# Designing a minibinder against a putative dihydroxyacetone kinase regulator

The target, a putative dihydroxyacetone kinase regulator from Eubacteriales: MSSSLITKNALAQSLKSLMMHHSLNKISVKMVTDACGVTRHTFYNHFHDVYELLDWIFENEVIDELDEHCRLSNWKEGLMIVLNYTQENRVICTNTCRSMGREHLELFLYKTFTRALTGVIEDISKDLTTVVEENIKKEVSEFYSYAITGEFLKWINNGMKESKEDVADRIARMLDGTILYMIKKITA

The starting binder: GDDDDDDERKRKRIKFFLSTFASDIRLALRRLRKGKISKEEAKELIEEAAKFYANLIRNVENS

A model of the two together, with the target as the first chain:
Amino acid sequence: MSSSLITKNALAQSLKSLMMHHSLNKISVKMVTDACGVTRHTFYNHFHDVYELLDWIFENEVIDELDEHCRLSNWKEGLMIVLNYTQENRVICTNTCRSMGREHLELFLYKTFTRALTGVIEDISKDLTTVVEENIKKEVSEFYSYAITGEFLKWINNGMKESKEDVADRIARMLDGTILYMIKKITA
Amino acid sequence: GDDDDDDERKRKRIKFFLSTFASDIRLALRRLRKGKISKEEAKELIEEAAKFYANLIRNVENS
Repeated sequence: MSSSLITKNALAQSLKSLMMHHSLNKISVKMVTDACGVTRHTFYNHFHDVYELLDWIFENEVIDELDEHCRLSNWKEGLMIVLNYTQENRVICTNTCRSMGREHLELFLYKTFTRALTGVIEDISKDLTTVVEENIKKEVSEFYSYAITGEFLKWINNGMKESKEDVADRIARMLDGTILYMIKKITA
Repeated sequence: GDDDDDDERKRKRIKFFLSTFASDIRLALRRLRKGKISKEEAKELIEEAAKFYANLIRNVENS
């Protein structure tokens, strides 16, 4: 287990280093393994391709920081964590968006925000006297997750010229109080 | 020169491996802070990472 994690992180740091100077579209498994001194066989023991490695990078580096911020009381802090990560990793994120990796980043963001909003919606639902149906919670979570994902991709594609604070404020304005209102309306 | 270029290439590779080892230490400490692993598991992770990169650095020096 720990040997596997060390190998995965070596591959991850190699890919990130290569992405500083190469389009993700042009990075091969050979380039990654050569950079960290392991074989292609070792790579394929862990990942099918560089895009699966990229998925692992996002999950490994973001989810550990986010998992404590998926509640009604702290989701804005969670949002800022993802914004901070994106800004700190601007070159990696921009490279990904301009490549075949875009769909991987999009799916990662969608899954991340859906998981976080599920926690928020559960907290809201516990405070209601009526039972909220699971399909309604799912639909509301997915609706807002698409919106937040779109905001992130737009911000990255536009060169992250808008401050992370302005992006966070815009998203918070659209979400704060509206999730509760939406659930009450649907379940009334 | 040729020898100077080769020496600089070796230094860059060693520098990369050391920075990646530092990344492993940060990863282990983050997981320990978050309660994902025990103190002993973090120690084992760091020791394995040190062994892994020591091997790679040795190979660079011997090439």

All structures and outcomes here come from computational predictions, and none is measured.

## 1. L27D

With L27D, the binder's predicted affinity falls. Leu27, on the binder's first helix, rests against target Leu5 and Asn9, whereas aspartate hardly reaches either. Binder Ser23 and Arg30 also lose hydrogen bonds to target Asn9 and Asn60, respectively. A short, charged side chain probably makes a poor partner for the nonpolar target Leu5. Leu27 stays.

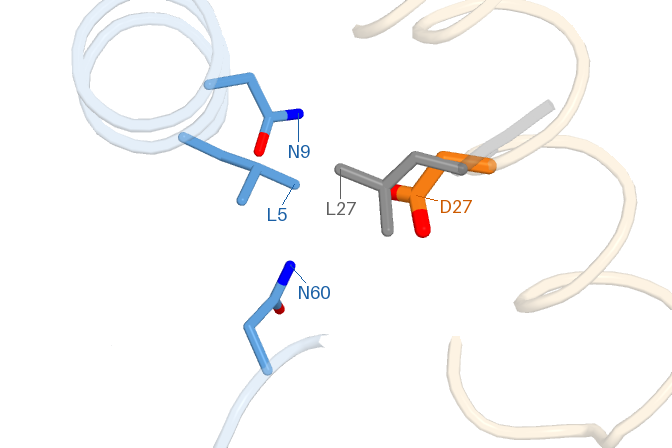
L27D beside target Leu5, Asn9 and Asn60, with the old side chain gray, the new one orange and target residues blue. These views use one predicted model apiece and draw its polar contacts as dashes; the text follows the consensus of the predictions, so the two can differ.

## 2. L56K

Judged against the starting design, L56K improves predicted binding. Leu56, on the binder's second helix, lies against Gly37 in a target loop. Lysine instead hydrogen-bonds to that glycine's backbone, and binder Leu45 picks up contact with target Ser2. Exposed loop backbone plausibly suits a flexible hydrogen-bond donor better than a purely hydrocarbon side chain. Lys56 enters the working design.

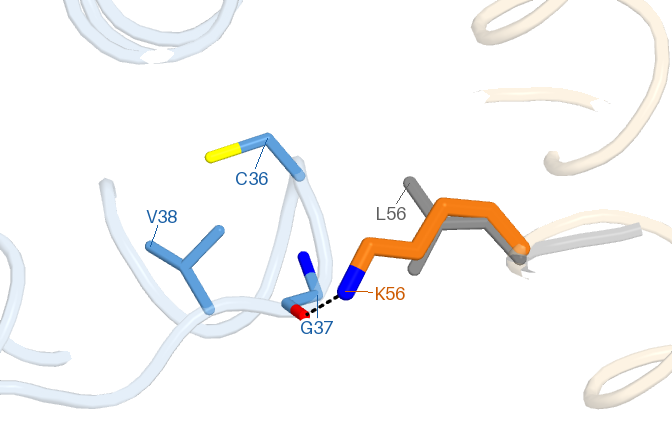
L56K beside target Cys36, Gly37 and Val38.

## 3. K56H

Following K56H, modelled binding is reduced. Histidine keeps the hydrogen bond to the backbone of target Gly37 and adds packing against it, so the contacts do not explain the loss. Lysine's positive charge or flexibility may matter beyond the bond itself. Lys56 remains.

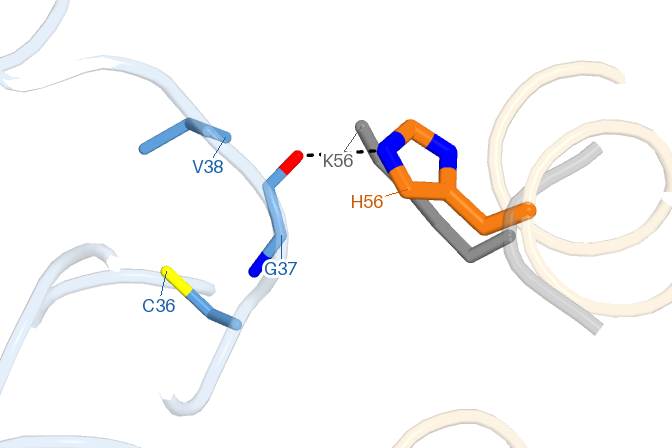
K56H beside target Cys36, Gly37 and Val38.

## 4. R30Y+L45A

The binder bearing R30Y+L45A is predicted to engage the target far less tightly than the working design does. Arg30, on the binder's first helix, forms a salt bridge with target Asp64 and a hydrogen bond to the backbone of target Asn60. Leu45, on the second helix, covers target Ser2 and Leu5.

The variant cannot be placed reliably on the target, so its contacts are unknown. Tyrosine lacks arginine's charge and alanine lacks leucine's reach, and either or both could be responsible. Neither change is kept.

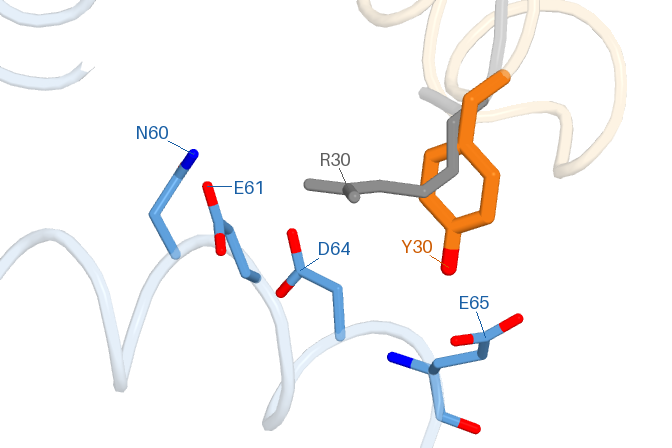
R30Y beside target Asn60, Glu61, Asp64 and Glu65.

## 5. A49W

With A49W, computed affinity falls steeply. Ala49, on the binder's second helix, sits against target Ile6, and the tryptophan variant yields no trustworthy arrangement of the complex. A space that accommodates a methyl group probably cannot take an indole ring without pushing the proteins apart. The change is dropped.

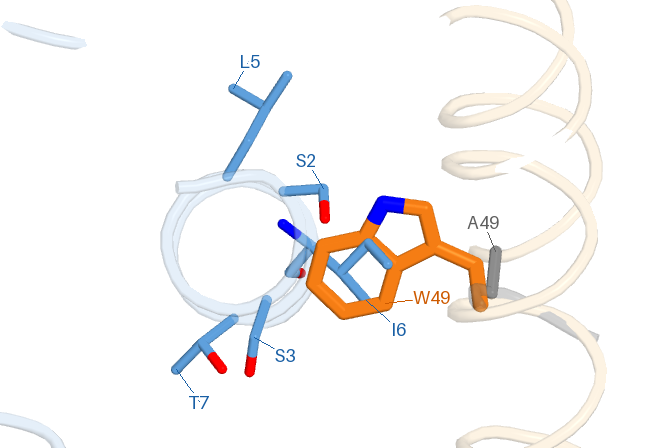
A49W laid onto the earlier design's pose, beside target Ser2, Ser3, Leu5, Ile6 and Thr7.

## 6. D24Q

Compared with the working design, D24Q confers better predicted binding. Asp24, on the binder's first helix, hydrogen-bonds to target Asn9. Glutamine preserves that bond and also leans on target Ile6, suggesting that a longer, neutral side chain better suits a spot where polar and nonpolar groups meet.

Elsewhere, binder Arg30 gains a hydrogen bond to target Asn60, binder Lys34 gains one to the backbone of target Asp64, and binder Phe52 reaches target Ala10, although binder Phe16 leaves target Cys36. Gln24 is carried forward.

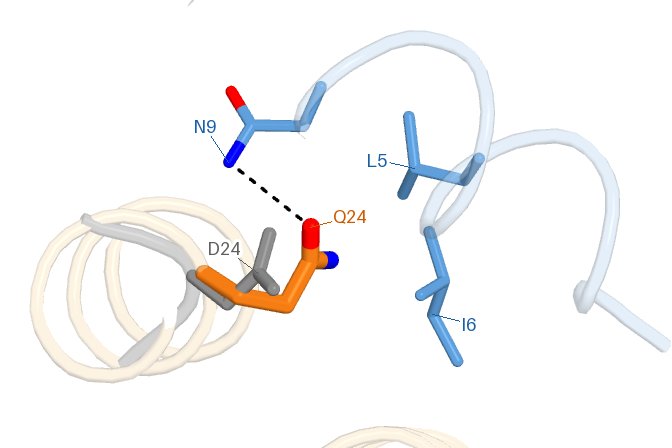
D24Q beside target Leu5, Ile6 and Asn9.

## 7. Y53F

After Y53F, predicted binding weakens. At this position on the binder's second helix, both rings only graze target Ile6 and Ala10. Removing the hydroxyl comes with scattered shifts: target Ala10, for example, loses binder Phe52 but gains binder Thr20. These exchanges offer no clear explanation. Tyr53 stays.

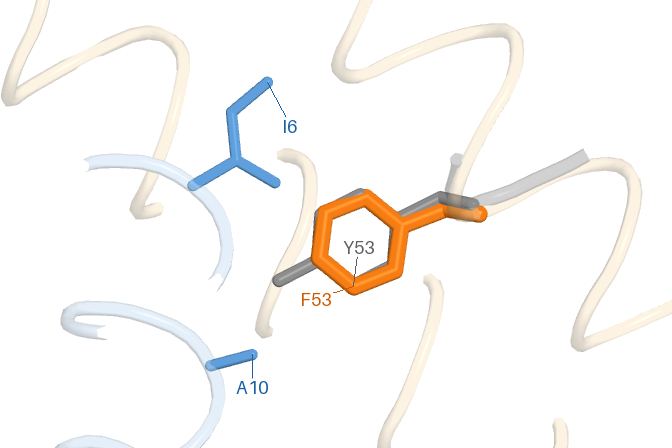
Y53F beside target Ile6 and Ala10.

## 8. S23A+R31K

The S23A+R31K variant is expected to hold the target less tightly than the working design. Both positions lie on the binder's first helix. Alanine retains Ser23's packing against target Gln13 but has no hydroxyl to bond with target Asn9. Arg31 contacts target Leu5 and hydrogen-bonds to target Asn60, while the shorter lysine scarcely meets either.

Binder Leu27 also slips off target Leu5. Since each change removes a hydrogen bond, the loss cannot be assigned to one alone. Both are discarded.

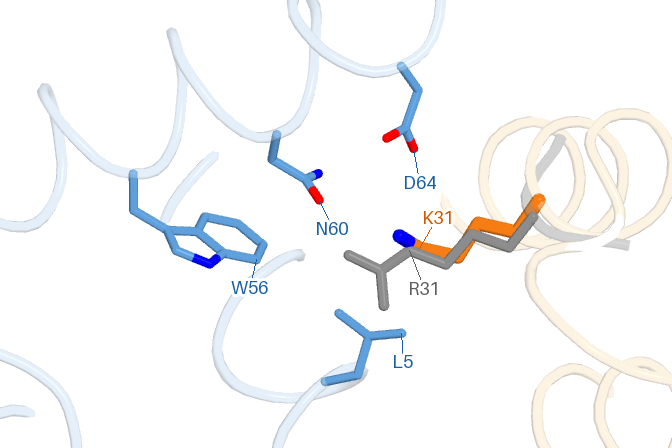
R31K beside target Leu5, Trp56, Asn60 and Asp64.

## 9. L45M

With L45M, modelled affinity drops. In the working design, binder Leu45 touches target Ser2, Leu5 and Ile6; methionine keeps the first two but misses Ile6. Despite contacts gained elsewhere, including binder Phe52 with target Val38, branched leucine may fit this patch better than the more flexible methionine. Leu45 is retained.

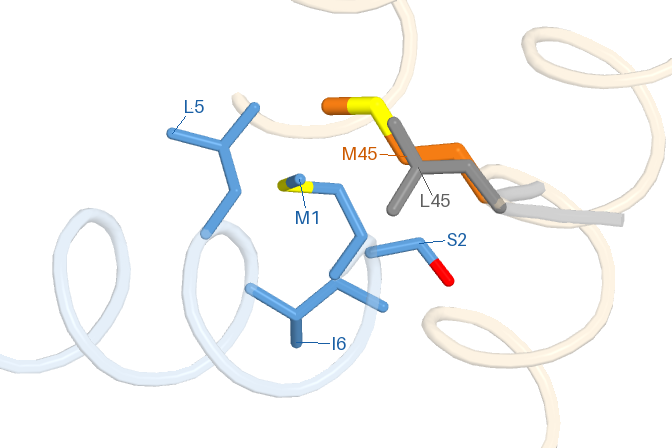
L45M beside target Met1, Ser2, Leu5 and Ile6.

## 10. K36L

Relative to the working design, K36L makes little difference to predicted binding. Lys36, in the binder's loop, forms a salt bridge with target Asp64, which leucine only brushes. Meanwhile, binder Arg13 gains a hydrogen bond to the backbone of target Asp34, and binder Phe16 regains target Cys36. These gains may compensate, or the salt bridge may contribute little, as is common for exposed charge pairs. Lys36 stays.

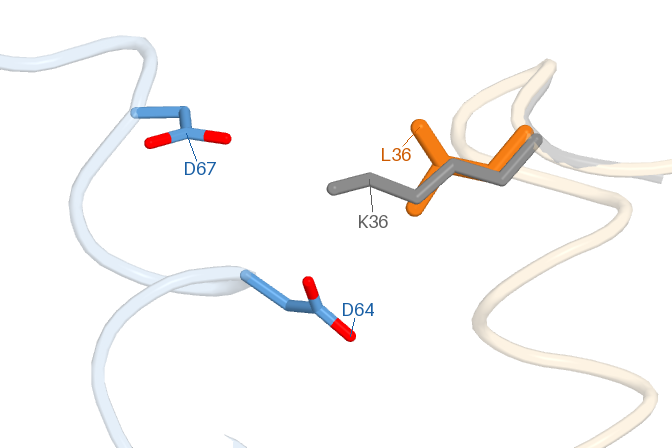
K36L beside target Asp64 and Asp67.

## 11. A49E

Following A49E, computed binding is greatly reduced. Where binder Ala49 fits against target Ile6, glutamate introduces both bulk and charge, and no dependable model of the complex results. Taken with A49W, this suggests a shortage of room, perhaps compounded by the cost of burying a carboxylate. The change is not kept.

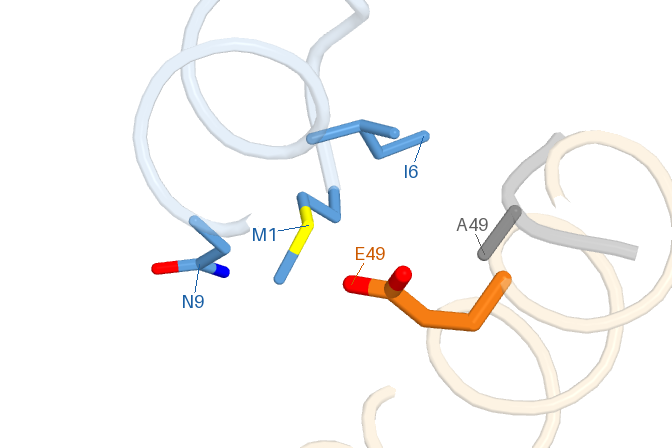
A49E beside target Met1, Ile6 and Asn9.

## 12. R31Y+A49G

The binder carrying R31Y+A49G is predicted to engage the target more tightly than the working design. Tyrosine preserves Arg31's contact with target Leu5 and its hydrogen bond to target Asn60, and adds packing against Asn60. Glycine largely gives up Ala49's contact with target Ile6. Among other shifts, binder Glu44 meets target Ser2, while binder Arg30 loses a hydrogen bond to target Asn60.

Tyrosine may help by combining a broad ring with a polar tip, and glycine may let the helices settle closer. Neither is tested alone, so the credit belongs to the pair. Both join the working design.

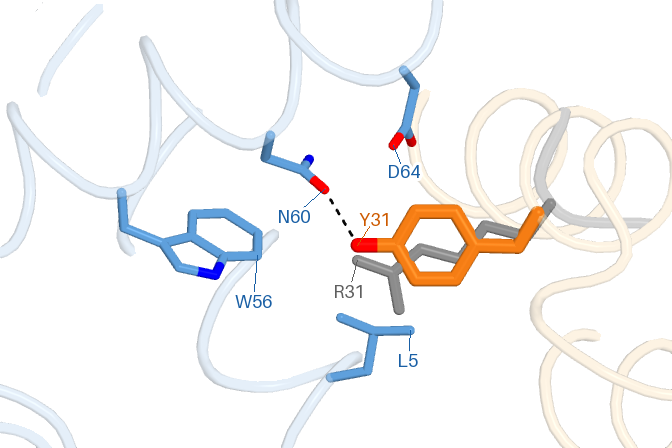
R31Y beside target Leu5, Trp56, Asn60 and Asp64.

## 13. L27F

With L27F, predicted affinity declines. Phenylalanine keeps binder Leu27's contact with target Leu5 but trades target Asn9 for Trp56 and Asn60. Binder Gln24 also loses its hydrogen bond to target Asn9. Together with L27D, this suggests that the position needs leucine's size and shape as well as its nonpolar character. Leu27 remains.

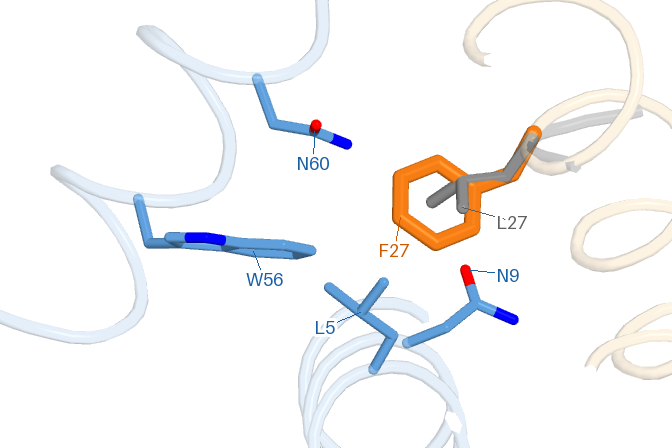
L27F beside target Leu5, Asn9, Trp56 and Asn60.

## 14. F52M

Judged against the working design, F52M sharply diminishes modelled binding. Phe52, on the binder's second helix, spans target Ile6 and Ala10, whereas methionine covers only Ile6. The first helix shifts its contacts too: binder Thr20 gains target Ala10, but binder Phe17 leaves target Cys36 and binder Gln24 loses its bond to target Asn9. The rigid ring plausibly helps seat both helices. Phe52 is kept.

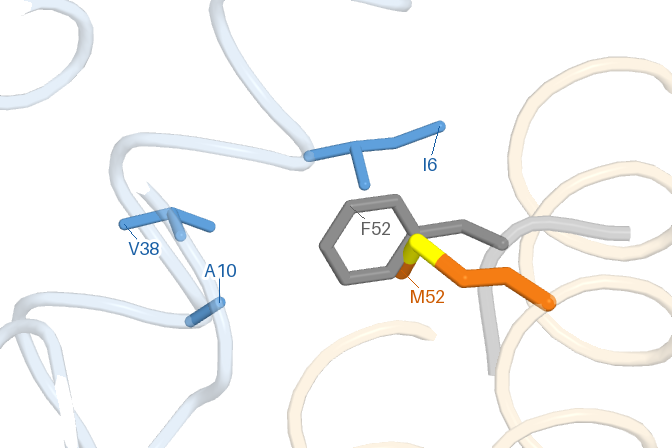
F52M beside target Ile6, Ala10 and Val38.

## 15. Y53E

Following Y53E, predicted binding is essentially unaltered. Binder Tyr53 skims target Ile6, Asn9 and Ala10, and glutamate skims only Ala10. New hydrogen bonds from binder Ser23 and Gln24 may offset packing lost by binder Phe16, Tyr31 and Glu44. Given the Y53F result, polarity could matter more here than a ring. Tyr53 stays.

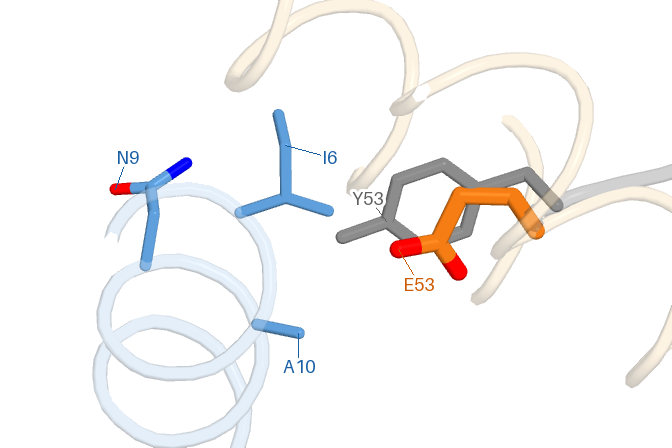
Y53E beside target Ile6, Asn9 and Ala10.

## 16. R13K

The R13K variant is expected to bind about as tightly as the working design. Arg13, on the binder's first helix, hydrogen-bonds to the backbone of target Ala35, and lysine bonds to that of neighbouring Asp34. Either donor appears adequate, even though binder Gln24 loses its bond to target Asn9. Arg13 is retained.

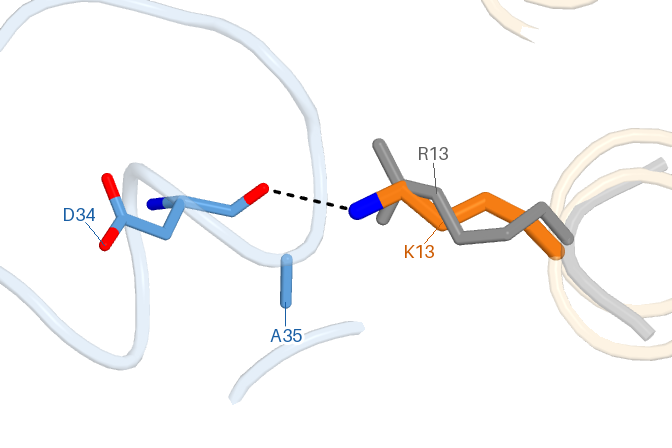
R13K beside target Asp34 and Ala35.

## 17. E48D

With E48D, computed affinity stays about where it was. Glu48, on the binder's second helix, makes only glancing contact with target Ser2 and Ile6. Aspartate forms a hydrogen bond to Ser2, while binder Arg30 loses packing against target Asp64. A bond near the target's chain end probably competes with water and adds little. Glu48 stays.

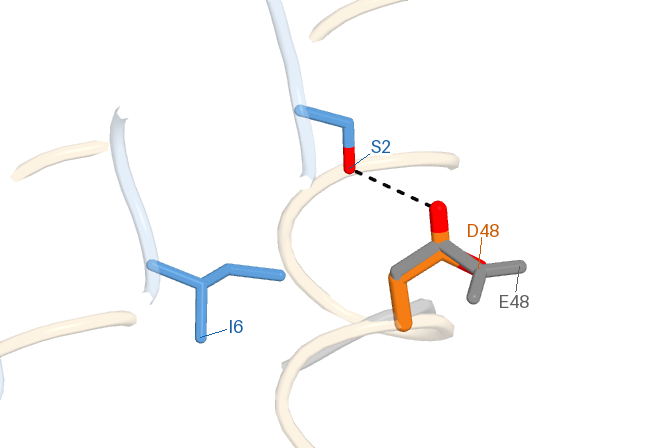
E48D beside target Ser2 and Ile6.

## The final design and what the target favors

The best design is variant 12, which carries D24Q+R31Y+A49G+L56K relative to the start. Its predicted binding is far better than the starting binder's, and its interface is modelled with confidence.

Final sequence: GDDDDDDERKRKRIKFFLSTFASQIRLALRYLRKGKISKEEAKELIEEGAKFYANKIRNVENS

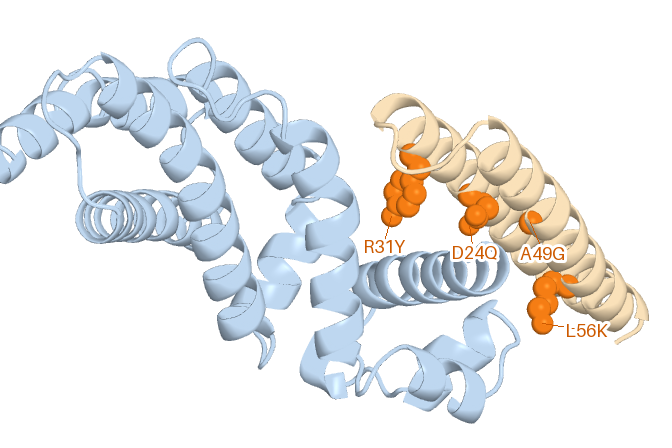
The final complex, with the target pale blue, the binder pale orange and side chains that differ from the start as orange spheres.

The predictions favor closely fitted nonpolar packing over target Leu5, Ile6 and Ala10, supplied by binder Leu27, Leu45 and especially Phe52. Binder position 49 should be very small: alanine, or glycine as tested alongside Tyr31.

Around this core, they favor side chains with reach and a polar tip: binder Gln24 at target Ile6 and Asn9, binder Tyr31 at target Leu5 and Asn60, and binder Lys56 at the backbone of target Gly37. Binder Ser23, bonded to target Asn9, and binder Arg30, paired with target Asp64, seem worth keeping, though the evidence comes only from double changes. Binder positions 13, 36 and 48 tolerate the substitutions tried, and position 53 accepts tyrosine or glutamate.

In the binder, the predictions argue most strongly against bulk or charge at 49, methionine at 52, and R30Y+L45A. They also disfavor aspartate or phenylalanine at 27, methionine at 45, phenylalanine at 53, histidine in place of Lys56, and S23A+R31K.